# An antibody Fv against a Persephonella gamma-glutamylcyclotransferase family protein

The surface covered by this antibody Fv lay across loops, helices and strands of its target, a gamma-glutamylcyclotransferase family protein from Persephonella. It mixed aromatic and aliphatic side chains with charged ones.

Target sequence: MTDHLFVYGTLKRGYRLHHYLKNSRFVSEGFVKGYRMYLVSWYPAVVKGDGIVYGEVYKIDERTLKIIDRVEDEGSLYVREIENVETEKGIIPCYIYIYRGKVEGLKEIKSGRF

Starting Fv: VH: QVQLVQSGAEVKKPGSSVKVSCKASGGTFSDYPYSWVRQAPGQGLEWMGWIVPIVNVTNYAQKFQGRVIITADESSNTAYMELNSLKSEDTAVYYCAKEPDYDGASIREQLGLGLGIWGQGTMVTVSS VL: DIVLTQTPLSLPVSLGDQASISCRSSQSLLDEFGNTFLHWYLQKPGQSPKLLIYKVSNRASGVPDRFSGSGSGTDFTLKISRVEAEDLGVYFCSQSDLGIIYTFGAGTKLELK

Backbone model:
Amino acid sequence: MTDHLFVYGTLKRGYRLHHYLKNSRFVSEGFVKGYRMYLVSWYPAVVKGDGIVYGEVYKIDERTLKIIDRVEDEGSLYVREIENVETEKGIIPCYIYIYRGKVEGLKEIKSGRF
Amino acid sequence: QVQLVQSGAEVKKPGSSVKVSCKASGGTFSDYPYSWVRQAPGQGLEWMGWIVPIVNVTNYAQKFQGRVIITADESSNTAYMELNSLKSEDTAVYYCAKEPDYDGASIREQLGLGLGIWGQGTMVTVSS
Amino acid sequence: DIVLTQTPLSLPVSLGDQASISCRSSQSLLDEFGNTFLHWYLQKPGQSPKLLIYKVSNRASGVPDRFSGSGSGTDFTLKISRVEAEDLGVYFCSQSDLGIIYTFGAGTKLELK
């Protein structure tokens, strides 16, 4: 269990889904190792792999988490897991959404930054 | 709603190149893919590729790999398609297009919507 | 590579007729998440294509309810319950694997008898 969310895509500050975090507190930028990032059309997707993914950490409540589970199609297109995110404030256990589909034929974002 | 406005018609010689612009207005530019689709006179539609401007990532149809360059300029909200080594078979209307802006409740509802927004098209004529 | 085959290639009608257009895919378009990214477009003479139906059966914004789509797997149908003059033109089926790659059928011309 955690009350932190790591976002690496369209939920970040300045992106079109960020409004789902309007009542959440920005904590820090951060990164997670052991993931590679791909594009599913315009939407970023991370899967287990030999890479680093960069993003933002937010403190969220249960209501926000339920909304974002629905937005991310949790249990189908994406799955929510807990990972240790490295930040300048130390390691923070965060929820992260991981893509469940195949990545063959998808374009990789090798920088790990969306 | 997003509108896509393309550059004007062009007449080109075989062996030359053409660069068509597509200016987006009335929506978010950088985190959407912008596709290019062409149509030869009396023929069907042929997808050429897309770009996602915010990450500067392109995906090209195999037929055009090596001849097409798709770029974007975030400061002007403009995507570009350049087609090199033109042949008479490249005479076509070139469209830019994108999936509609969709602010649905889940990502499943927002992906794979088809190309809902089209520019007006740019006629490119390749003749000797 | 996915091939979309439309039939008929030409469909002469009278105004008020029901029209039916078929699109067959060389392989199933049903993905592991239950999605089918099969779409229909109308291109009127001198105009850009217009999205009519996305994901088999969903009407795009502003599309009249006389247009309906159906089908599954490899076989798909677009129906127009009462053809109007504004419906004349070329209809394309298309598939888009999550918006990654786009493929179009050859088109079906809906024209007056």
């Amino acid at each position: 269990m955690t009350d932190h969310l790591f976002v690496y895509g369209t939920l970040k500050r300045g992106y079109r889904l960020h409004h789902y975090l309007k009542n959440s507190r920005f904590v820090s930028e951060g990164f997670v190792k052991g993931y590679r990032m791909y594009l599913v059309s315009w939407y970023p997707a991370v899967v287990k792999g030999d890479g680093i993914v960069y993003g933002e950490v937010y403190k969220i409540d249960e209501r926000t988490l339920k909304i974002i589970d629905r937005v991310e199609d949790e249990g189908s297109l994406y799955v929510r897991e807990i990972e240790n995110v490295e930040t300048e404030k130390g390691i923070i256990p965060c929820y992260i959404y991981i893509y469940r589909g195949k990545v063959e034929g998808l374009k990789e974002i090798k920088s790990g930054r969306f | 709603q997003v509108q896509l406005v393309q550059s004007g018609a062009e007449v080109k010689k075989p062996g030359s190149s053409v660069k068509v612009s597509c200016k987006a207005s009335g929506g978010t530019f950088s985190d959407y893919p912008y596709s290019w689709v062409r149509q030869a006179p009396g023929q069907g539609l042929e997808w050429m590729g897309w770009i996602v401007p915010i990450v500067n990532v392109t995906n090209y149809a195999q037929k055009f790999q090596g001849r097409v360059i798709i770029t974007a300029d975030e400061s002007s909200n403009t995507a570009y398609m350049e087609l090199n080594s033109l042949k008479s078979e490249d005479t076509a209307v070139y469209y830019c297009a994108k999936e509609p802006d969709y602010d649905g409740a889940s990502i499943r509802e927002q992906l794979g919507l088809g190309l809902g927004i089209w520019g007006q098209g740019t006629m490119v004529t390749v003749s000797s | 590579d996915i091939v979309l085959t439309q039939t008929p290639l030409s469909l002469p009608v009278s105004l008020g007729d029901q029209a039916s257009i078929s699109c067959r895919s060389s392989q199933s378009l049903l993905d592991e998440f239950g999605n089918t990214f099969l779409h229909w477009y109308l291109q009127k003479p001198g105009q850009s294509p217009k999205l009519l139906i996305y994901k088999v059966s969903n009407r795009a914004s502003g599309v009249p309810d006389r247009f309906s789509g159906s089908g599954s797997g490899t076989d798909f149908t677009l129906k127009i319950s009462r053809v109007e003059a504004e419906d004349l033109g070329v209809y394309f089926c298309s598939q888009s694997d999550l918006g990654i790659i786009y493929t179009f059928g050859a088109g079906t011309k809906l024209e007056l008898k």

All structures, and the binding outcomes judged from them, were computed rather than measured. Numbering is sequential along each chain. Each round made replacements in the best design so far, called the parent, and was compared with it.

## Heavy-chain CDR-H2 and CDR-H3

In round 1, heavy-chain I54->A/I107->K/L113->N was predicted to weaken binding greatly. In the parent, I54 had rested on target Y15 and F114, while I107 lay against target W42, Y43, E72 and Y78 and shared a backbone hydrogen bond with target V71. Heavy-chain L113 had no steady partner. The variant could not be placed reliably. Lysine may have suited the largely aromatic site poorly, but its effect was not isolated.

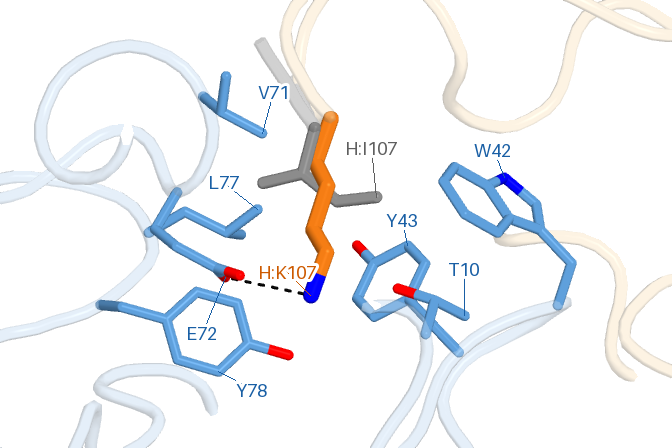
Heavy-chain I107->K near target W42, Y43, E72 and Y78, with the old side chain gray, the new one orange and target residues blue. The close-ups each come from a single predicted structure, whose polar contacts are dashed; the description keeps to bonds found in a majority of the models.

Round 2 tested heavy-chain Q110->R/G112->N, which was predicted to be very harmful. Q110 had hydrogen-bonded to target R16 and leaned on target W42. In an altered pose, R110 found no lasting contact, and heavy-chain N112 bonded to target R16 from a previously unengaged position. Repulsion between the arginines was a plausible cause.

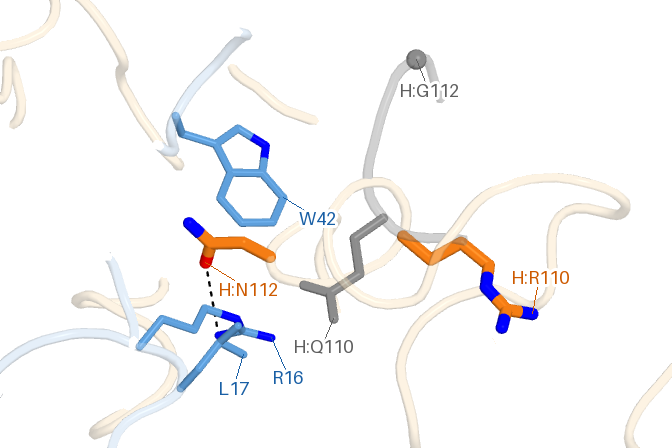
Heavy-chain Q110->R/G112->N with target R16, L17 and W42.

Heavy-chain V55->W/V57->I, in round 3, was predicted to diminish binding sharply. V55 had touched target I109 and F114, and V57 target L39 and K107. No dependable pose emerged, perhaps because tryptophan was too large for a space that held valine.

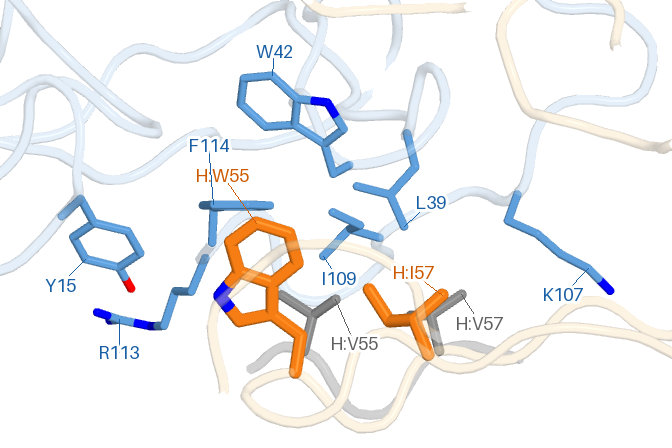
Heavy-chain V55->W/V57->I laid onto the parent's pose, near target L39, K107, I109 and F114.

## CDR-H2 and CDR-L3 around target L39 to W42

Round 4 combined heavy-chain I54->N with light-chain I100->M and was predicted to boost binding greatly. N54 only grazed target Y15 and F114, where isoleucine had packed, and light-chain position 100 exchanged target L106 for S41. Elsewhere, heavy-chain W50 reached target K107, light-chain F33 reached target Y99, and light-chain L98 formed a backbone hydrogen bond with target S41. Flexible methionine may have let CDR-L3 settle more closely, although either replacement could have been responsible. Both were carried forward.

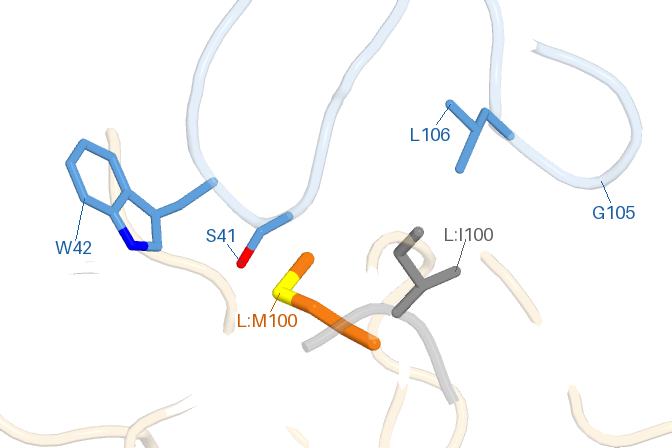
Light-chain I100->M with target S41, W42 and L106.

In round 5, heavy-chain V57->I with light-chain L98->A was predicted to weaken binding substantially. I57 kept target K107 and traded target L39 for I109 and F114. A98 retained a backbone hydrogen bond to target S41 but lost leucine's contact with target V40. Heavy-chain W50, V52 and V55 also lost packing, which apparently outweighed gains at target Y15 and R16.

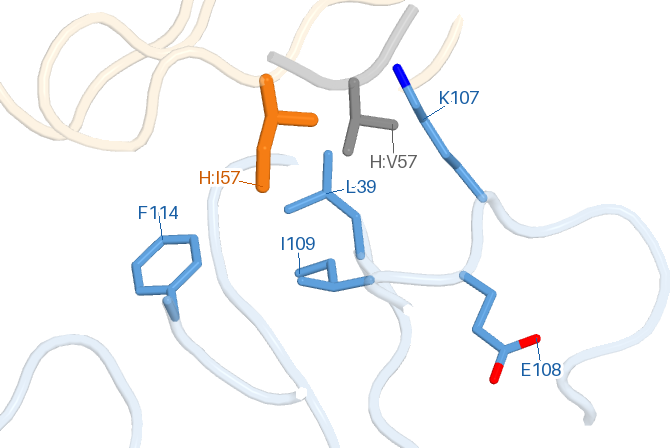
Heavy-chain V57->I among target L39, K107, I109 and F114.

Heavy-chain P33->E/N59->W with light-chain L98->F followed in round 6 and was predicted to be severely harmful. The original residues had contacted target W42, K107 and V40, respectively, with L98 also bonded to target S41. The new pose was uncertain, so crowding by the larger side chains remained only a possible explanation.

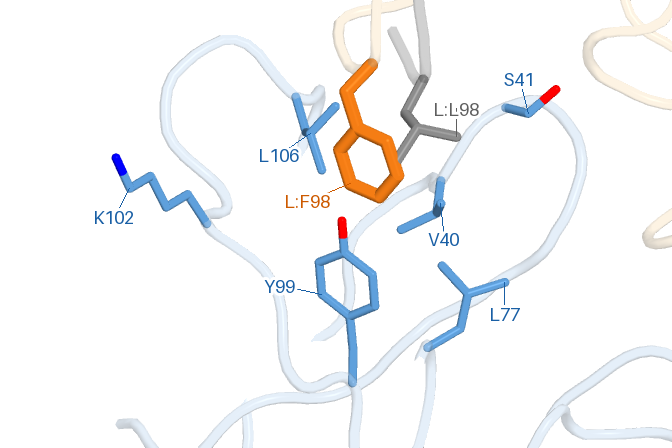
Light-chain L98->F laid onto the parent's pose, near target V40, S41 and Y99.

## CDR-H1 and the other loops near target Y15 and R16

Round 7 introduced heavy-chain Y32->E/N54->D and light-chain F33->Y, together predicted to diminish binding greatly. Y32 had packed against and hydrogen-bonded to target R16, and N54 had brushed target Y15 and F114. F33 had covered target S76, L77 and Y99 through G101. Without a reliable pose, the contacts could not show which change mattered.

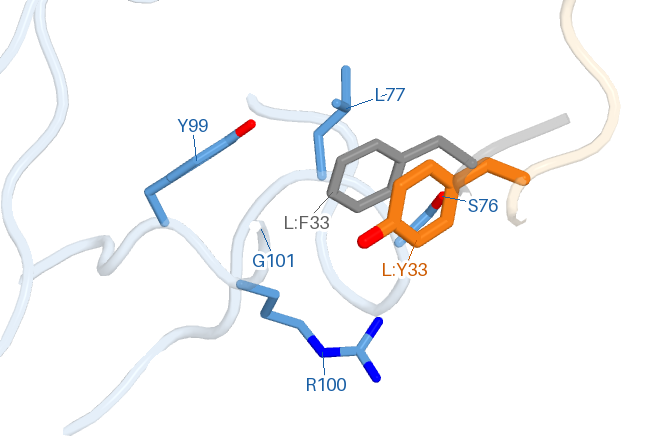
Light-chain F33->Y laid onto the parent's pose, beside target S76, L77, Y99 and G101.

In round 8, heavy-chain D31->E/V57->I was predicted to be harmless, leaving binding about the same. E31 kept target Y15 but exchanged target F114 for R16, while I57 added target I109 to valine's contacts. The backbone of heavy-chain G104 also bonded to target Y20. These conservative replacements brought no evident net advantage, and the parent was retained.

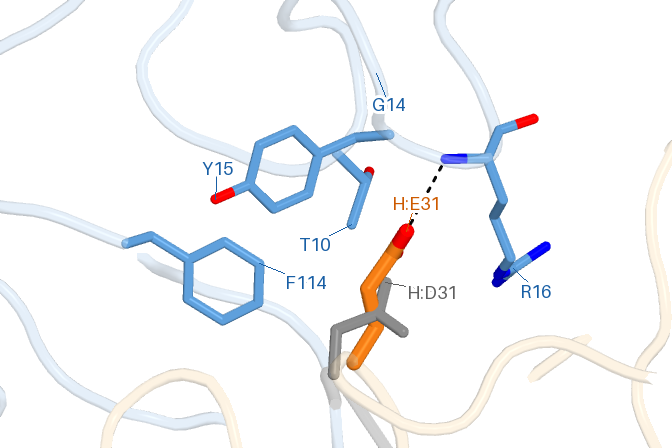
Heavy-chain D31->E with target Y15, R16 and F114.

Heavy-chain N54->A/A105->P/Q110->R, in round 9, was predicted to weaken binding severely. A54 left target Y15 and F114 for target R63 and I67, suggesting that the Fv had shifted. P105 lost alanine's faint contacts around target V71, and R110 lost glutamine's hold on target W42. Other CDR-H3 packing against target W42 and D73 disappeared too. As in round 2, arginine at position 110 had no steady partner.

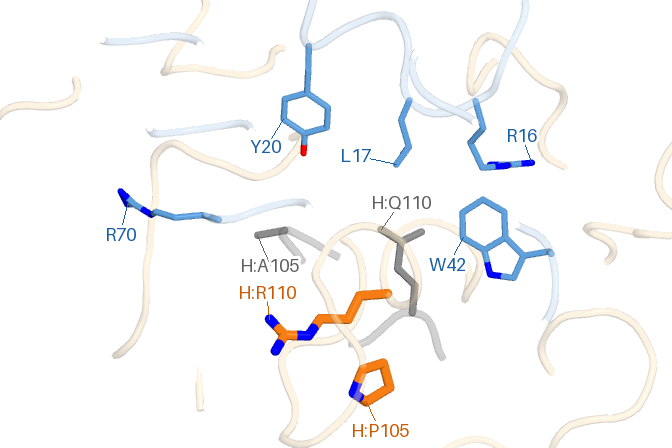
Heavy-chain A105->P/Q110->R near target R16, Y20, W42 and R70.

Round 10 made heavy-chain Y32->I/N54->L/L111->F, which was predicted to be highly harmful. The parent residues had met target R16, Y15 with F114 (lightly), and W42, respectively. Isoleucine lacks tyrosine's hydrogen-bonding hydroxyl, and phenylalanine might have crowded target W42, but the modelled complex was too uncertain to confirm either explanation.

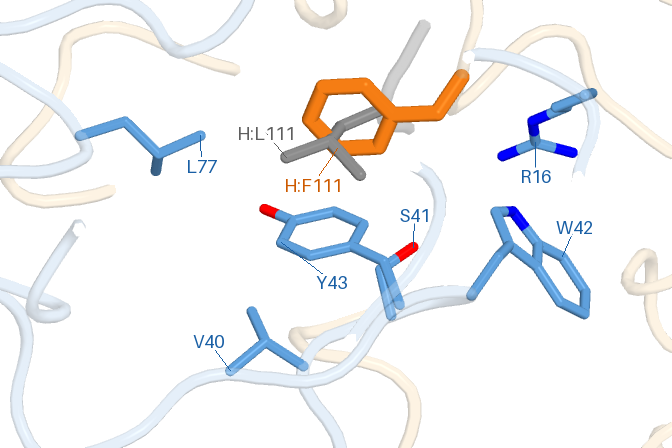
Heavy-chain L111->F beside target S41, W42 and Y43.

## Loops facing target K107 and D73

In round 11, heavy-chain T58->W with light-chain M100->N was predicted to diminish binding steeply. W58 made a backbone hydrogen bond to target K107, which threonine had only skimmed, and N100 still touched target S41. Despite new contacts with target R16, W42 and L77, heavy-chain W50, V52 and V55 lost target K107, L39 and I109, respectively. The same losses had occurred in round 5, suggesting that this CDR-H2 packing mattered.

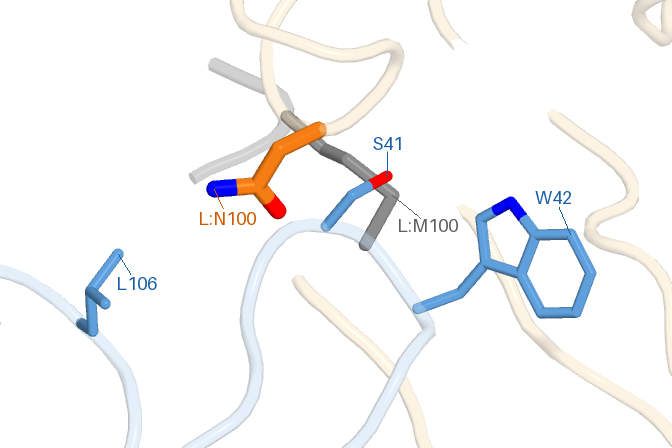
Light-chain M100->N with target S41, W42 and L106.

Round 12 paired heavy-chain D31->Q/R108->E with light-chain E32->L and was predicted to be harmful, though less so than round 11. Q31 kept target Y15 but lost target F114. E108 replaced a salt bridge to target D73 with a probably unfavorable meeting of negative charges, despite a backbone hydrogen bond. Light-chain L32 lost glutamate's bond to the backbone of target K102. Nearby, heavy-chain I107 gained target L77 but slipped from target W42 and E72.

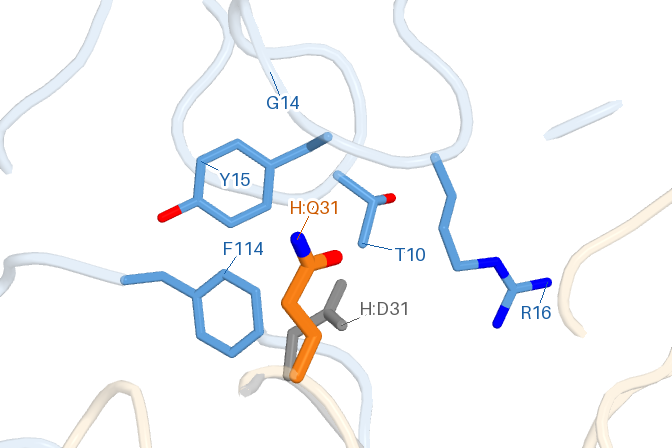
Heavy-chain D31->Q near target Y15, R16 and F114.

Heavy-chain N54->D/T58->L, in round 13, was predicted to weaken binding greatly. N54 had only lightly touched target Y15 and F114, as had T58 with target K107, yet the variant had no trustworthy pose. Such marginal contacts did not explain the result.

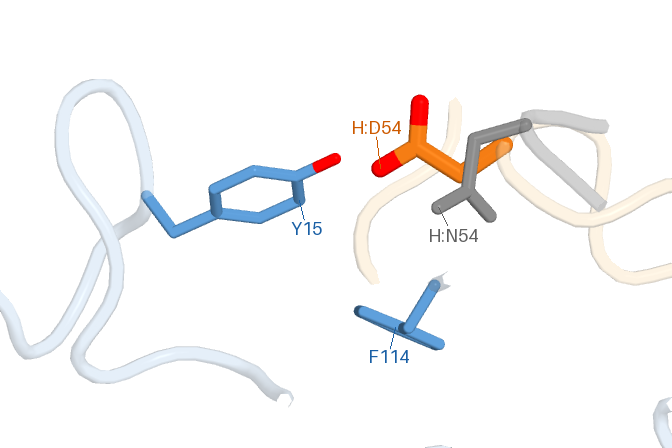
Heavy-chain N54->D laid onto the parent's pose, beside target Y15 and F114.

In round 14, heavy-chain T58->I/I107->T was predicted to be very harmful. T58 had brushed target K107, whereas I107 had nestled against target W42, Y43 and E72 and bonded to the backbone of target V71. The Fv could not be positioned with confidence. Together with round 1, this suggested a preference for a sizeable nonpolar residue at heavy-chain position 107, although neither round changed it alone.

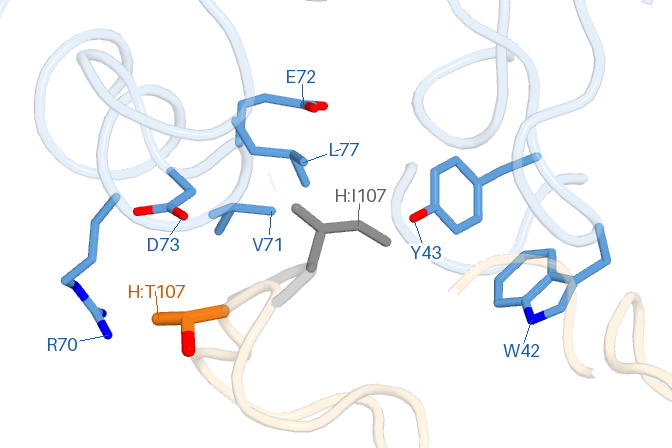
Heavy-chain I107->T among target W42, Y43, V71 and E72.

Round 15 tested heavy-chain D31->Y/V57->I/N59->D, which was predicted to strengthen binding. Y31 kept aspartate's contacts with target Y15 and F114, extended to target T10, R16 and W42, and hydrogen-bonded to the R16 backbone. I57 added target I109, and D59 added a salt bridge to the existing contact with target K107. Heavy-chain Y32 moved its packing from target R16 to W42, while heavy-chain I107 lost target W42 and light-chain F33 lost target Y99. Because V57->I had also appeared in neutral and harmful combinations, the broad aromatic ring and the charge pair seemed likelier contributors, but neither was isolated. All three replacements were kept.

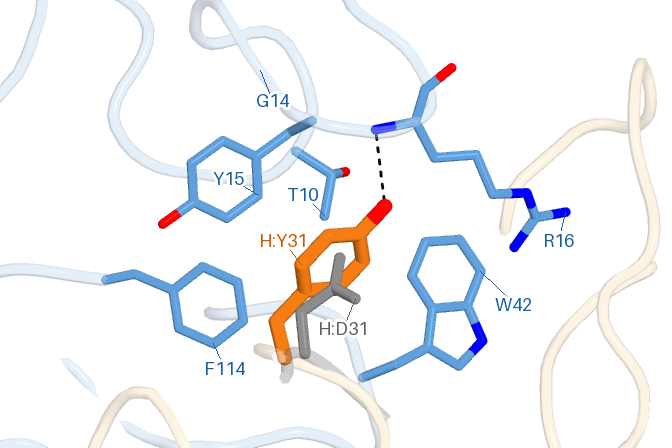
Heavy-chain D31->Y with target T10, Y15, R16, W42 and F114.

## The whole interface

The round 15 design was the best overall and was predicted to bind far better than the starting Fv, with a confidently modelled interface. It carried heavy-chain D31->Y/I54->N/V57->I/N59->D and light-chain I100->M.

Final Fv: VH: QVQLVQSGAEVKKPGSSVKVSCKASGGTFSYYPYSWVRQAPGQGLEWMGWIVPNVNITDYAQKFQGRVIITADESSNTAYMELNSLKSEDTAVYYCAKEPDYDGASIREQLGLGLGIWGQGTMVTVSS VL: DIVLTQTPLSLPVSLGDQASISCRSSQSLLDEFGNTFLHWYLQKPGQSPKLLIYKVSNRASGVPDRFSGSGSGTDFTLKISRVEAEDLGVYFCSQSDLGMIYTFGAGTKLELK

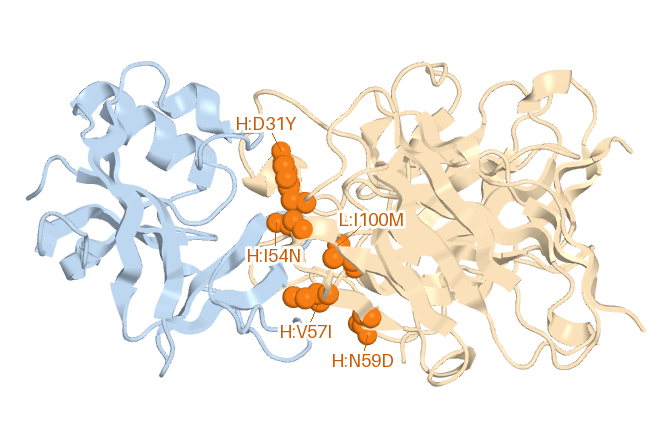
The final complex, with the target pale blue, the binder pale orange and side chains that differ from the start as orange spheres.

The predictions favored broad aromatic and nonpolar packing supported by complementary charges. On the heavy chain, this meant tyrosines at 31 and 32 around target Y15, R16 and W42, and isoleucine at 107 against target Y43 and Y78. It also meant W50 and compact aliphatic residues at 52, 55 and 57 over target L39, K107 and I109. The favored polar heavy-chain residues were an acid at 59 for target K107, a base at 108 for target D73, neutral glutamine at 110 for target R16, and asparagine at the marginal position 54. On the light chain, hydrophobic F33, L98 and M100 covered target L77, V40 and S41.

Since every round combined replacements, the features to avoid were inferred. The predictions disfavored designs with like charges facing target R16 or D73, a polar residue at heavy-chain 107, aspartate at heavy-chain 54, extra bulk at heavy-chain 55 or 58, or either alanine or phenylalanine at light-chain 98. New hydrogen bonds did not rescue predicted binding when CDR-H2 packing was lost.